A glutamate on an exposed β-strand gives this site its character: an acidic side chain among mostly greasy and neutral neighbors, inviting a partner of opposite charge. The target is a lipoprotein SmpA/OmlA domain-containing protein from an unclassified Maribacter, and the sequence shown may be only one domain of it.

Target sequence: MIFIFYLSCQRESKSKEYIIENEIAYPMSQDQVIKKIGLPDSVSTEDYDTGSFGKRKREIYHYGRHQLIFSHHGIYKGLKSK

The binder is a nanobody, a single antibody domain that reaches its target mainly through three loops, CDR1, CDR2 and CDR3. Residues are numbered sequentially along each chain.

Starting nanobody: QVQLQESGGGLVQAGDSLRLSCAASGRTSIIRFMGWFRQAPGKEREFVAGIYLEDGSTHYADFVKGRFTISRDNVKNTVYLQMNSLKPEDTAVYYCAATVVTIGVGNPEYYYYWGQGTQVTVSS

Here is the predicted structure of the unmutated complex.
């Protein structure tokens, strides 16, 4: 008696934390980040110093304890985690 | 969380005006953009108009063609859609929506918060 089994290839879902730590990188745009990990919980803004030309505003996307920092042009610059 | 409550829908004749209101409550400080979408039977939900809450700048879908005006009351966290020169093709359920981001505002997938919808029916 021969059993024939269908092997289905199931891709494991990656956690948001894994994606944030390993797949979000400079120079991703805000749209590219949202496409990878979804909408943030909230967005805050802060001033940051651009040197001789004064302060600019940048956006911070909050995903739980993770803060994804974007330049004033909306380009990912780095991660802060609490 | 944010709750949105629409009001002002109804049955009117072609050429009439209606004013829709959307009041936001809850954690309203996280909202960056509020807008209106509409959905007619058998059609996909489509962007109508929206407003950035930081600077008050507005965006309109092309089909609006100056007939609708979005505005807001900053104190009350309320946005208004003044709809003039209504046509039968404006018949739809109108949804208030709010998002925490400042990009992709014409895309319903970029909105966390939605009202229940208010019916607008325009007869000829």
């Amino acid at each position: 008696m021969i059993f024939i089994f269908y092997l289905s290839c199931q891709r494991e879902s990656k956690s948001k934390e894994y994606i944030i730590e390993n797949e979000i990188a400079y120079p991703m745009s805000q749209d590219q980040v949202i496409k990878k990990i979804g909408l943030p919980d909230s967005v805050s803004t802060e001033d940051y110093d651009t040197g001789s030309f004064g302060k600019r505003k940048r956006e911070i996307y909050h995903y739980g304890r993770h803060q994804l920092i974007f330049s004033h042009h909306g380009i990912y610059k780095g991660l802060k985690s609490k | 969380q944010v709750q949105l409550q629409e009001s002002g829908g109804g049955l009117v004749q072609a050429g009439d005006s209606l004013r829709l209101s959307c009041a936001a409550s809850g954690r309203t400080s996280i909202i960056r953009f509020m807008g209106w979408f509409r959905q007619a039977p058998g059609k996909e939900r489509e962007f109508v108009a929206g407003i950035y809450l930081e600077d008050g700048s507005t965006h309109y879908a092309d089909f609006v063609k100056g007939r609708f005006t979005i505005s807001r009351d900053n104190v009350k966290n309320t946005v208004y859609l003044q709809m003039n020169s209504l046509k039968p093709e404006d018949t739809a359920v109108y949804y208030c929506a709010a998002t925490v981001v400042t990009i992709g505002v014409g895309n319903p997938e970029y909105y966390y918060y939605w009202g229940q919808g208010t019916q607008v029916t325009v007869s000829s």

The glutamate is target Glu59. In the starting model, binder Arg32 in CDR1 forms a salt bridge with it, and Thr102 in CDR3 adds a hydrogen bond. Nearby, Ile30 of CDR1 rests against target Ser42. The rest of CDR3 covers a greasy patch: Val100, Val101 and Tyr112 lie over the loop residues Leu39 and Pro40, while Ile103 and Tyr110 reach the helix carrying Gln30, Asp31 and Ile34.

Nothing here comes from a laboratory: the structures are predicted, and each effect is called from how a structure prediction model scores the interface. Each variant is compared with the reference, the best design so far.

## Variant 1: Ser29 to Gly

This replacement removes a small polar side chain from CDR1. The variant scores level with the reference, so the starting design remains the reference. Neither Ser29 nor Gly29 has a lasting contact with the target. That probably explains the flat result: little is lost when a side chain that does no work at the interface disappears.

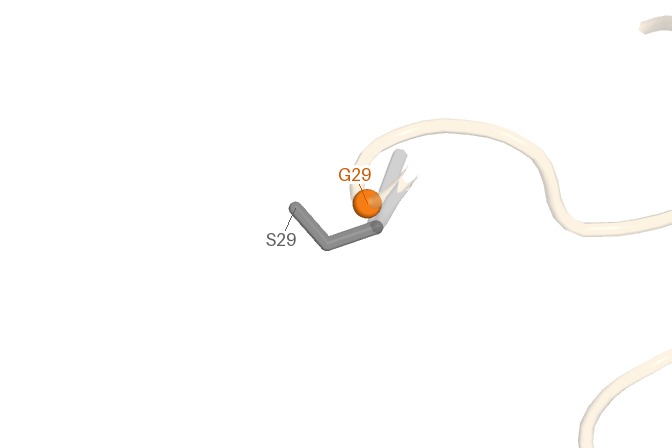
Close-up of Ser29 to Gly, with the old side chain in gray, the new one in orange and the target in blue; no target residue is close enough to be drawn. Each close-up shows one of several predicted models, with close polar atoms joined by dashes; the description keeps to bonds found in a majority of the models.

## Variant 2: Ile103 to Trp and Tyr111 to Ser

Both replacements are in CDR3. Together they make the design far less likely to bind, by the model, and the reference is unchanged. In the reference, Ile103 sits against target Gln30, Asp31 and Ile34, while Tyr111 only grazes Leu39. The variant has no reliable predicted pose, so its new contacts cannot be read. Tryptophan is much larger than isoleucine and may not fit, but the pair does not show which replacement does the harm.

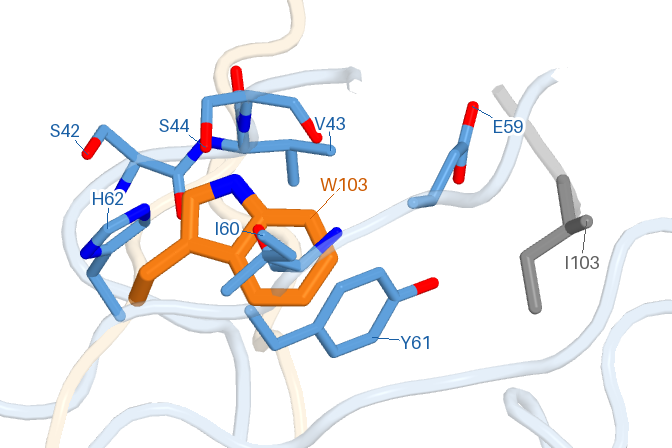
Close-up of Ile103 to Trp, the variant laid onto the earlier design's pose, with target residues including Ser42, Val43, Glu59 and Tyr61.

## Variant 3: Val101 to Ile

Here a CDR3 side chain grows by one carbon. The model sees no real change in predicted binding, and the reference stays. Val101 touches target Leu39 and Pro40; Ile101 keeps only Pro40. Elsewhere, Ile30 loses Ser42, and Tyr112 loses its hydrogen bond to the backbone of Leu39. The two side chains are similarly greasy, which may be why the exchange is tolerated, though the contacts alone would suggest a small loss.

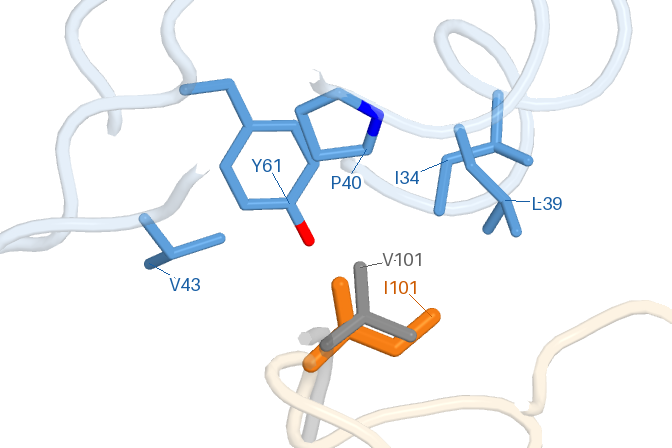
Close-up of Val101 to Ile, with target residues Ile34, Leu39, Pro40, Val43 and Tyr61.

## Variant 4: Glu54 to Ile and Ile103 to Thr

One replacement is in CDR2, the other in CDR3. This variant is predicted to bind more tightly, and both replacements carry forward into the new reference. Glu54 has no steady partner, whereas Ile54 lies against target Lys57. Ile103 leaves the helix, and Thr103 instead meets His73, with a hydrogen bond to its backbone.

The whole pose shifts. Arg27 gains a hydrogen bond to the backbone of Asp41, and Arg32 now lies along Val43 and Glu59, while some contacts to Ser42 and Leu39 are lost. With two replacements and a new pose, the gain cannot be assigned to either one.

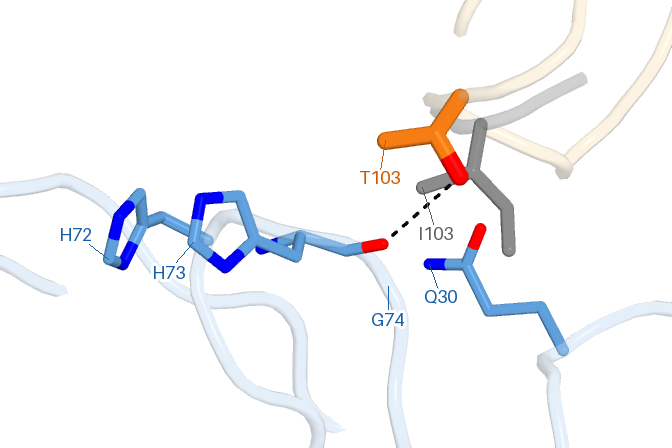
Close-up of Ile103 to Thr, the old binder laid onto the new pose, with target residues Gln30, His72, His73 and Gly74.

## Variant 5: Ile30 to Tyr and Tyr52 to Lys

CDR1 receives an aromatic ring, and CDR2 exchanges one for a positive charge. The pair is predicted to destabilize the complex severely, so the reference stands. There, Ile30 leans on target Val43, and Tyr52 makes only marginal contact with Thr45 and Glu59. No trustworthy pose emerges for the variant. The bulkier ring at position 30 may crowd the strand, but the two effects cannot be separated.

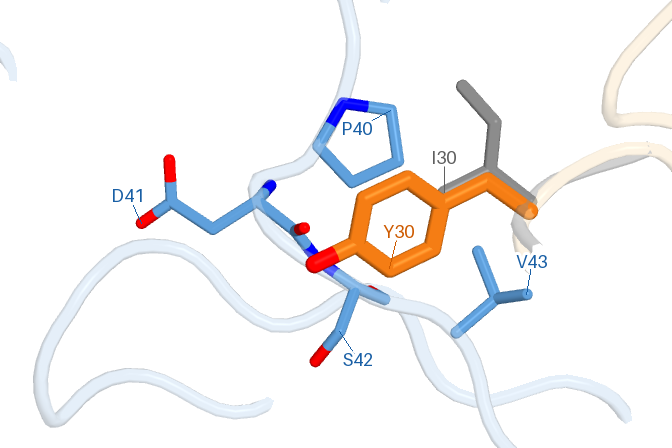
Close-up of Ile30 to Tyr, the variant laid onto the earlier design's pose, with target residues Pro40, Asp41, Ser42 and Val43.

## Variant 6: Tyr110 to Arg

A single CDR3 replacement trades an aromatic ring for a long, positively charged side chain. It scores above the reference and becomes the new one. Tyr110 already lies against target Asp31; Arg110 keeps that contact and adds a salt bridge. Val101 also gains contact with Gln30. The likely reason is simple charge pairing, a positive side chain facing a negative one, and here no second replacement clouds the reading.

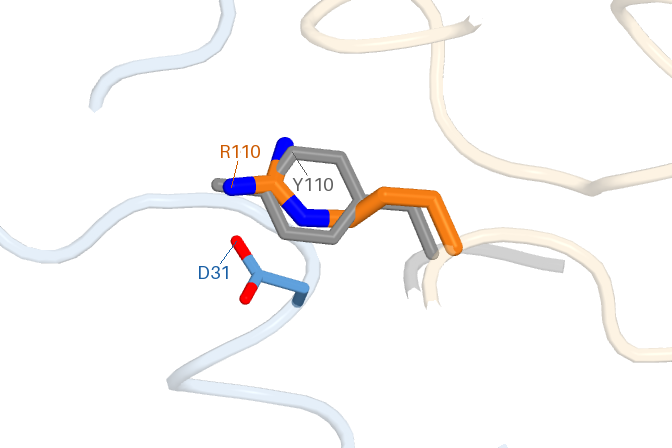
Close-up of Tyr110 to Arg, with target residue Asp31.

## Variant 7: Val101 to Leu and Tyr112 to Gln

Two CDR3 positions change together. By the model, this variant is much less likely to bind, and the reference is kept. In it, Val101 sits on Gln30 and Asp31, and Tyr112 covers target Ile34 and Leu39. The variant's pose is too uncertain to show what replaces these contacts. Glutamine is polar and has no ring, so it probably suits the greasy Ile34 and Leu39 poorly; what Leu101 contributes remains unknown.

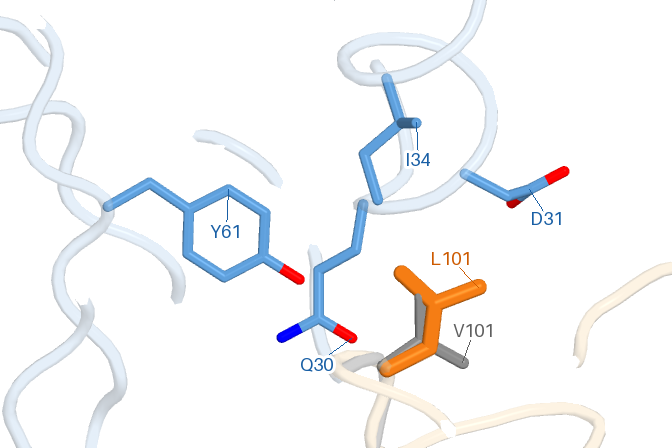
Close-up of Val101 to Leu, the variant laid onto the earlier design's pose, with target residues Gln30, Asp31, Ile34 and Tyr61.

## Variant 8: Arg32 to Lys and Thr102 to Met

The CDR1 replacement keeps a positive charge; the CDR3 one swaps a small polar side chain for a longer, greasy one. The variant falls far below the reference, which does not change.

Arg32 has a salt bridge with target Glu59, a hydrogen bond to Thr45 and contact with Val43. Thr102 hydrogen-bonds to Gln30 through both backbone and side chain, and also touches Glu59. None of this can be traced in the variant, whose pose is unreliable. Methionine lacks threonine's hydroxyl, a plausible part of the loss, but the lysine may matter as much.

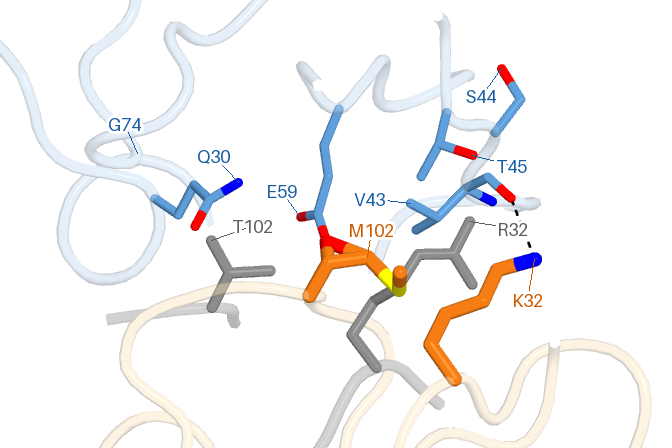
Close-up of Arg32 to Lys and Thr102 to Met, with target residues including Gln30, Val43, Thr45 and Glu59.

## Variant 9: Ser29 to Gly and Tyr113 to His

The CDR1 replacement from the first variant returns, now beside a new one in CDR3. This pair is predicted to stabilize the complex, and both replacements enter the reference. The direct contacts hardly explain it: position 29 stays at the fringe of target Val43, and position 113 at the fringe of Leu39, before and after. Elsewhere, Ile30 moves from Pro40 to Ser42, and Val100 gains Pro40. Glycine alone was neutral in the starting design, but that does not settle its effect in this later one.

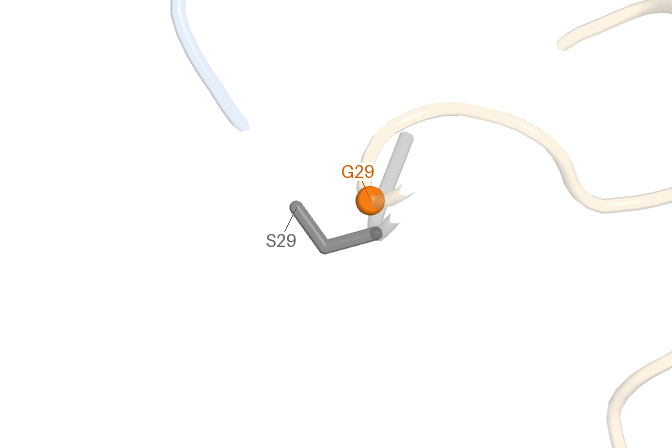
Close-up of Ser29 to Gly, with no target residue close enough to be drawn.

## Variant 10: Tyr112 to Ala

This CDR3 replacement cuts a large aromatic side chain back to a single methyl group. Predicted binding becomes far weaker, and the reference holds. Tyr112 covers target Ile34 and Leu39, and the model finds no dependable pose without it. Alanine is probably too small to fill the space the ring occupies. As the only change, it ties the loss to this position.

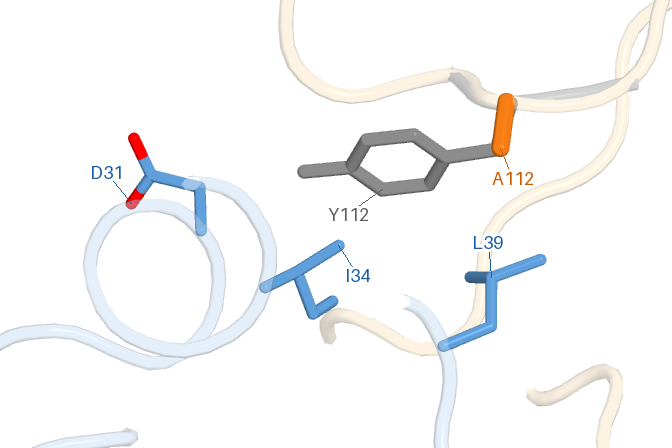
Close-up of Tyr112 to Ala, the variant laid onto the earlier design's pose, with target residues Asp31, Ile34 and Leu39.

## Variant 11: Ile30 to Thr and Arg32 to His

Both replacements fall in CDR1. The result is a design predicted to bind much more weakly, so nothing carries forward. In the reference, Ile30 touches target Ser42, while Arg32 holds Glu59 by a salt bridge and Thr45 by a hydrogen bond. The variant's pose cannot be trusted. Histidine is shorter than arginine and mostly uncharged at neutral pH, so it is likely a poorer partner for Glu59, though Thr30 may share the blame.

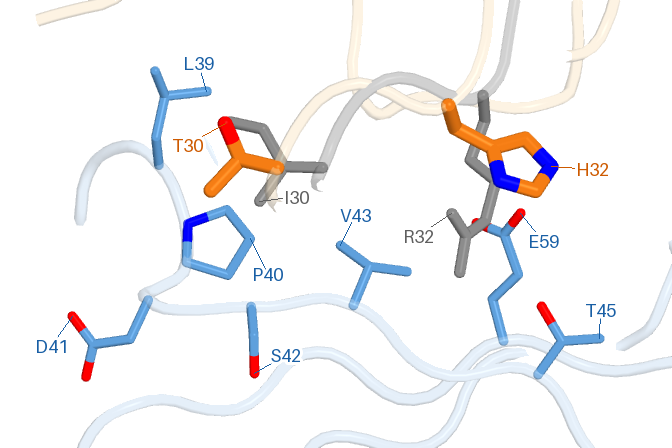
Close-up of Arg32 to His and Ile30 to Thr, with target residues including Ser42, Val43, Thr45 and Glu59.

## Variant 12: Ile30 to Arg

Only one CDR1 position changes, from a compact greasy side chain to a long charged one. The model rates this variant far less likely to bind, and the reference survives. Ile30 sits against target Ser42; where Arg30 would settle is unclear, because no firm pose is predicted. Size and charge may both count against arginine here. Its one listed contact seems modest for so large a loss.

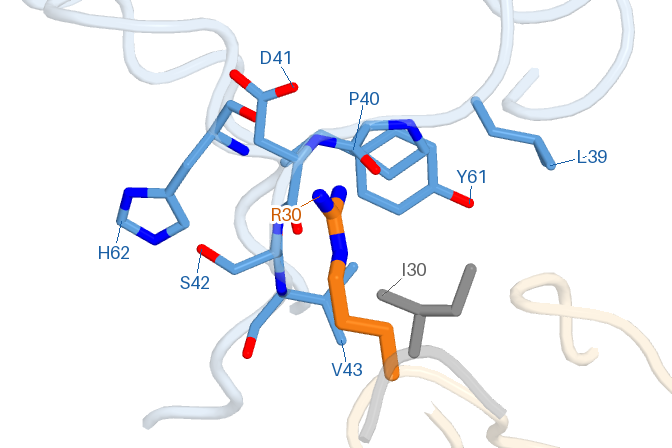
Close-up of Ile30 to Arg, the variant laid onto the earlier design's pose, with target residues including Pro40, Asp41, Ser42 and Val43.

## Variant 13: Arg32 to Val and Val101 to Phe

CDR1 loses a charged side chain, and CDR3 gains an aromatic one. Together they score far below the reference, which is retained. Arg32 bridges to target Glu59 and hydrogen-bonds to Thr45; Val101 lies on Gln30 and Asp31. The variant offers no secure pose to compare. Valine has no charge to offer Glu59, a probable cost, while the bulk of Phe101 could add to it.

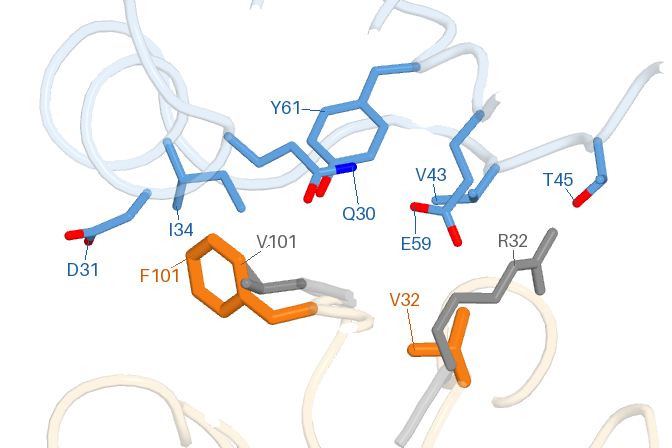
Close-up of Val101 to Phe and Arg32 to Val, with target residues including Gln30, Asp31, Thr45 and Glu59.

## Variant 14: Arg27 to Lys

This CDR1 replacement exchanges one positively charged side chain for another. Predicted binding is essentially unchanged, and Arg27 stays in the reference. Arg27 hydrogen-bonds to the backbone of target Pro40 and Asp41; Lys27 keeps only the bond to Asp41. That shared bond may be enough to hold the score level.

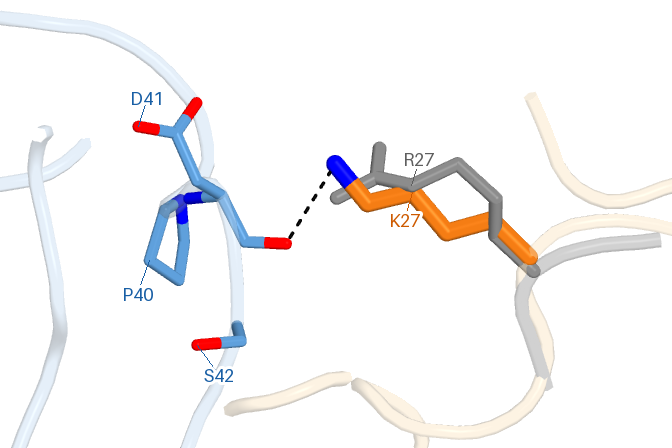
Close-up of Arg27 to Lys, with target residues Pro40, Asp41 and Ser42.

## Variant 15: Thr103 to Arg and Tyr112 to Asp

Both CDR3 replacements introduce charge. They are predicted to destabilize the complex strongly, and the reference is untouched. Thr103 rests on target His73, and Tyr112 on Ile34 and Leu39; neither contact can be followed in the variant's doubtful pose. A negative charge is a poor match for greasy Ile34 and Leu39, the likeliest problem, but Arg103 cannot be cleared.

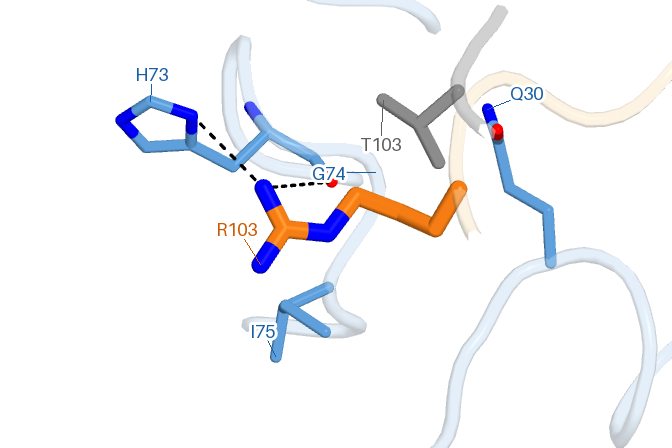
Close-up of Thr103 to Arg, with target residues Gln30, His73, Gly74 and Ile75.

## Variant 16: Arg32 to Leu and Val100 to Ala

One CDR1 and one CDR3 side chain change. This variant is far less likely to bind, by the model, and the reference persists. This time the contacts can be compared. Leu32 still lies on target Val43 and Glu59 but loses the salt bridge and the hydrogen bond to Thr45. Ala100 keeps its backbone hydrogen bond to Tyr61 but loses Pro40. Tyr52 gains a hydrogen bond to Glu59, evidently no compensation. The missing charge pair is the likelier cause, though the smaller Ala100 may contribute.

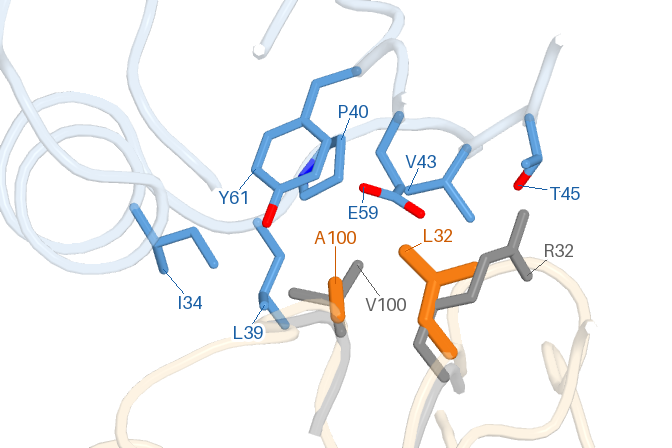
Close-up of Val100 to Ala and Arg32 to Leu, with target residues including Pro40, Val43, Thr45, Glu59 and Tyr61.

## Variant 17: Ile54 to Glu and Arg110 to Tyr

These replacements restore the starting residues at one CDR2 and one CDR3 position. The variant is predicted to bind much more weakly, and the reference remains. Ile54 gives up target Lys57, and Glu54 ends near Glu59, where like charges should repel. Tyr110 still touches Asp31 but has no salt bridge. Val101 loses Gln30 and Asp31, while Val100 gains Ile34 and Tyr112 gains a hydrogen bond to Asp31. How the loss divides between the two replacements is unknown.

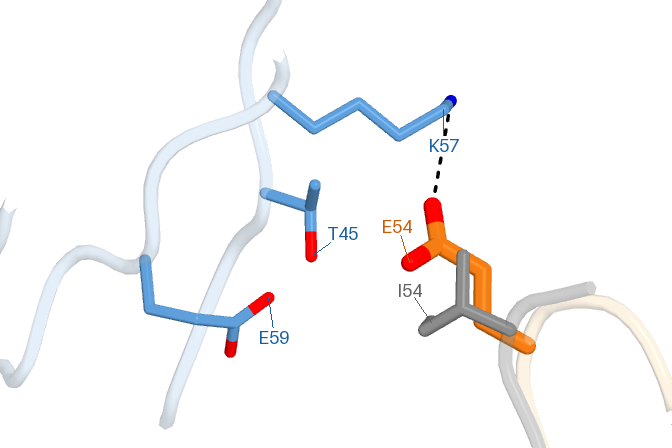
Close-up of Ile54 to Glu, with target residues Thr45, Lys57 and Glu59.

## What this target wants from a binder

The best design overall is variant 9, which scores far above the start. It carries Gly29, Ile54, Thr103, Arg110 and His113.

Final nanobody: QVQLQESGGGLVQAGDSLRLSCAASGRTGIIRFMGWFRQAPGKEREFVAGIYLIDGSTHYADFVKGRFTISRDNVKNTVYLQMNSLKPEDTAVYYCAATVVTTGVGNPERYYHWGQGTQVTVSS

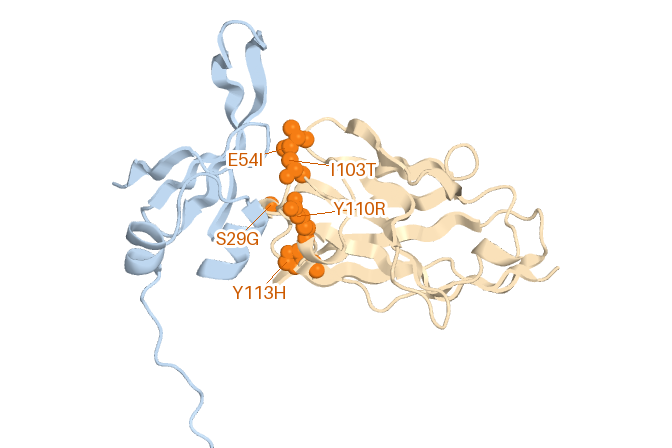
The whole final complex, with the target in pale blue, the binder in pale orange and the side chains that differ from the start as orange spheres.

The predictions favor matching charge at two points. Position 110 wants a positive side chain facing target Asp31, the clearest single gain. Position 32 appears to want arginine for Glu59 and Thr45: lysine, histidine, valine and leucine all accompany large losses, though always with a second replacement.

Between these anchors, the predictions favor greasy and aromatic cover. Position 112 needs its tyrosine over Ile34 and Leu39; alanine alone is enough to undo the predicted complex. Position 30 favors isoleucine, and arginine there is clearly harmful. Position 101 accepts valine or isoleucine, while leucine and phenylalanine appear only in failing pairs. Position 54 probably prefers isoleucine near Lys57 to a glutamate close to Glu59, and position 103 seems to suit a small threonine beside His73 better than a bulky side chain, but neither has been tested alone.

Some positions are forgiving: 27 takes arginine or lysine, and 29 takes serine or glycine. What the predictions advise against is negative charge near Glu59, polar or shrunken side chains over the greasy patch, and giving up arginine at position 32.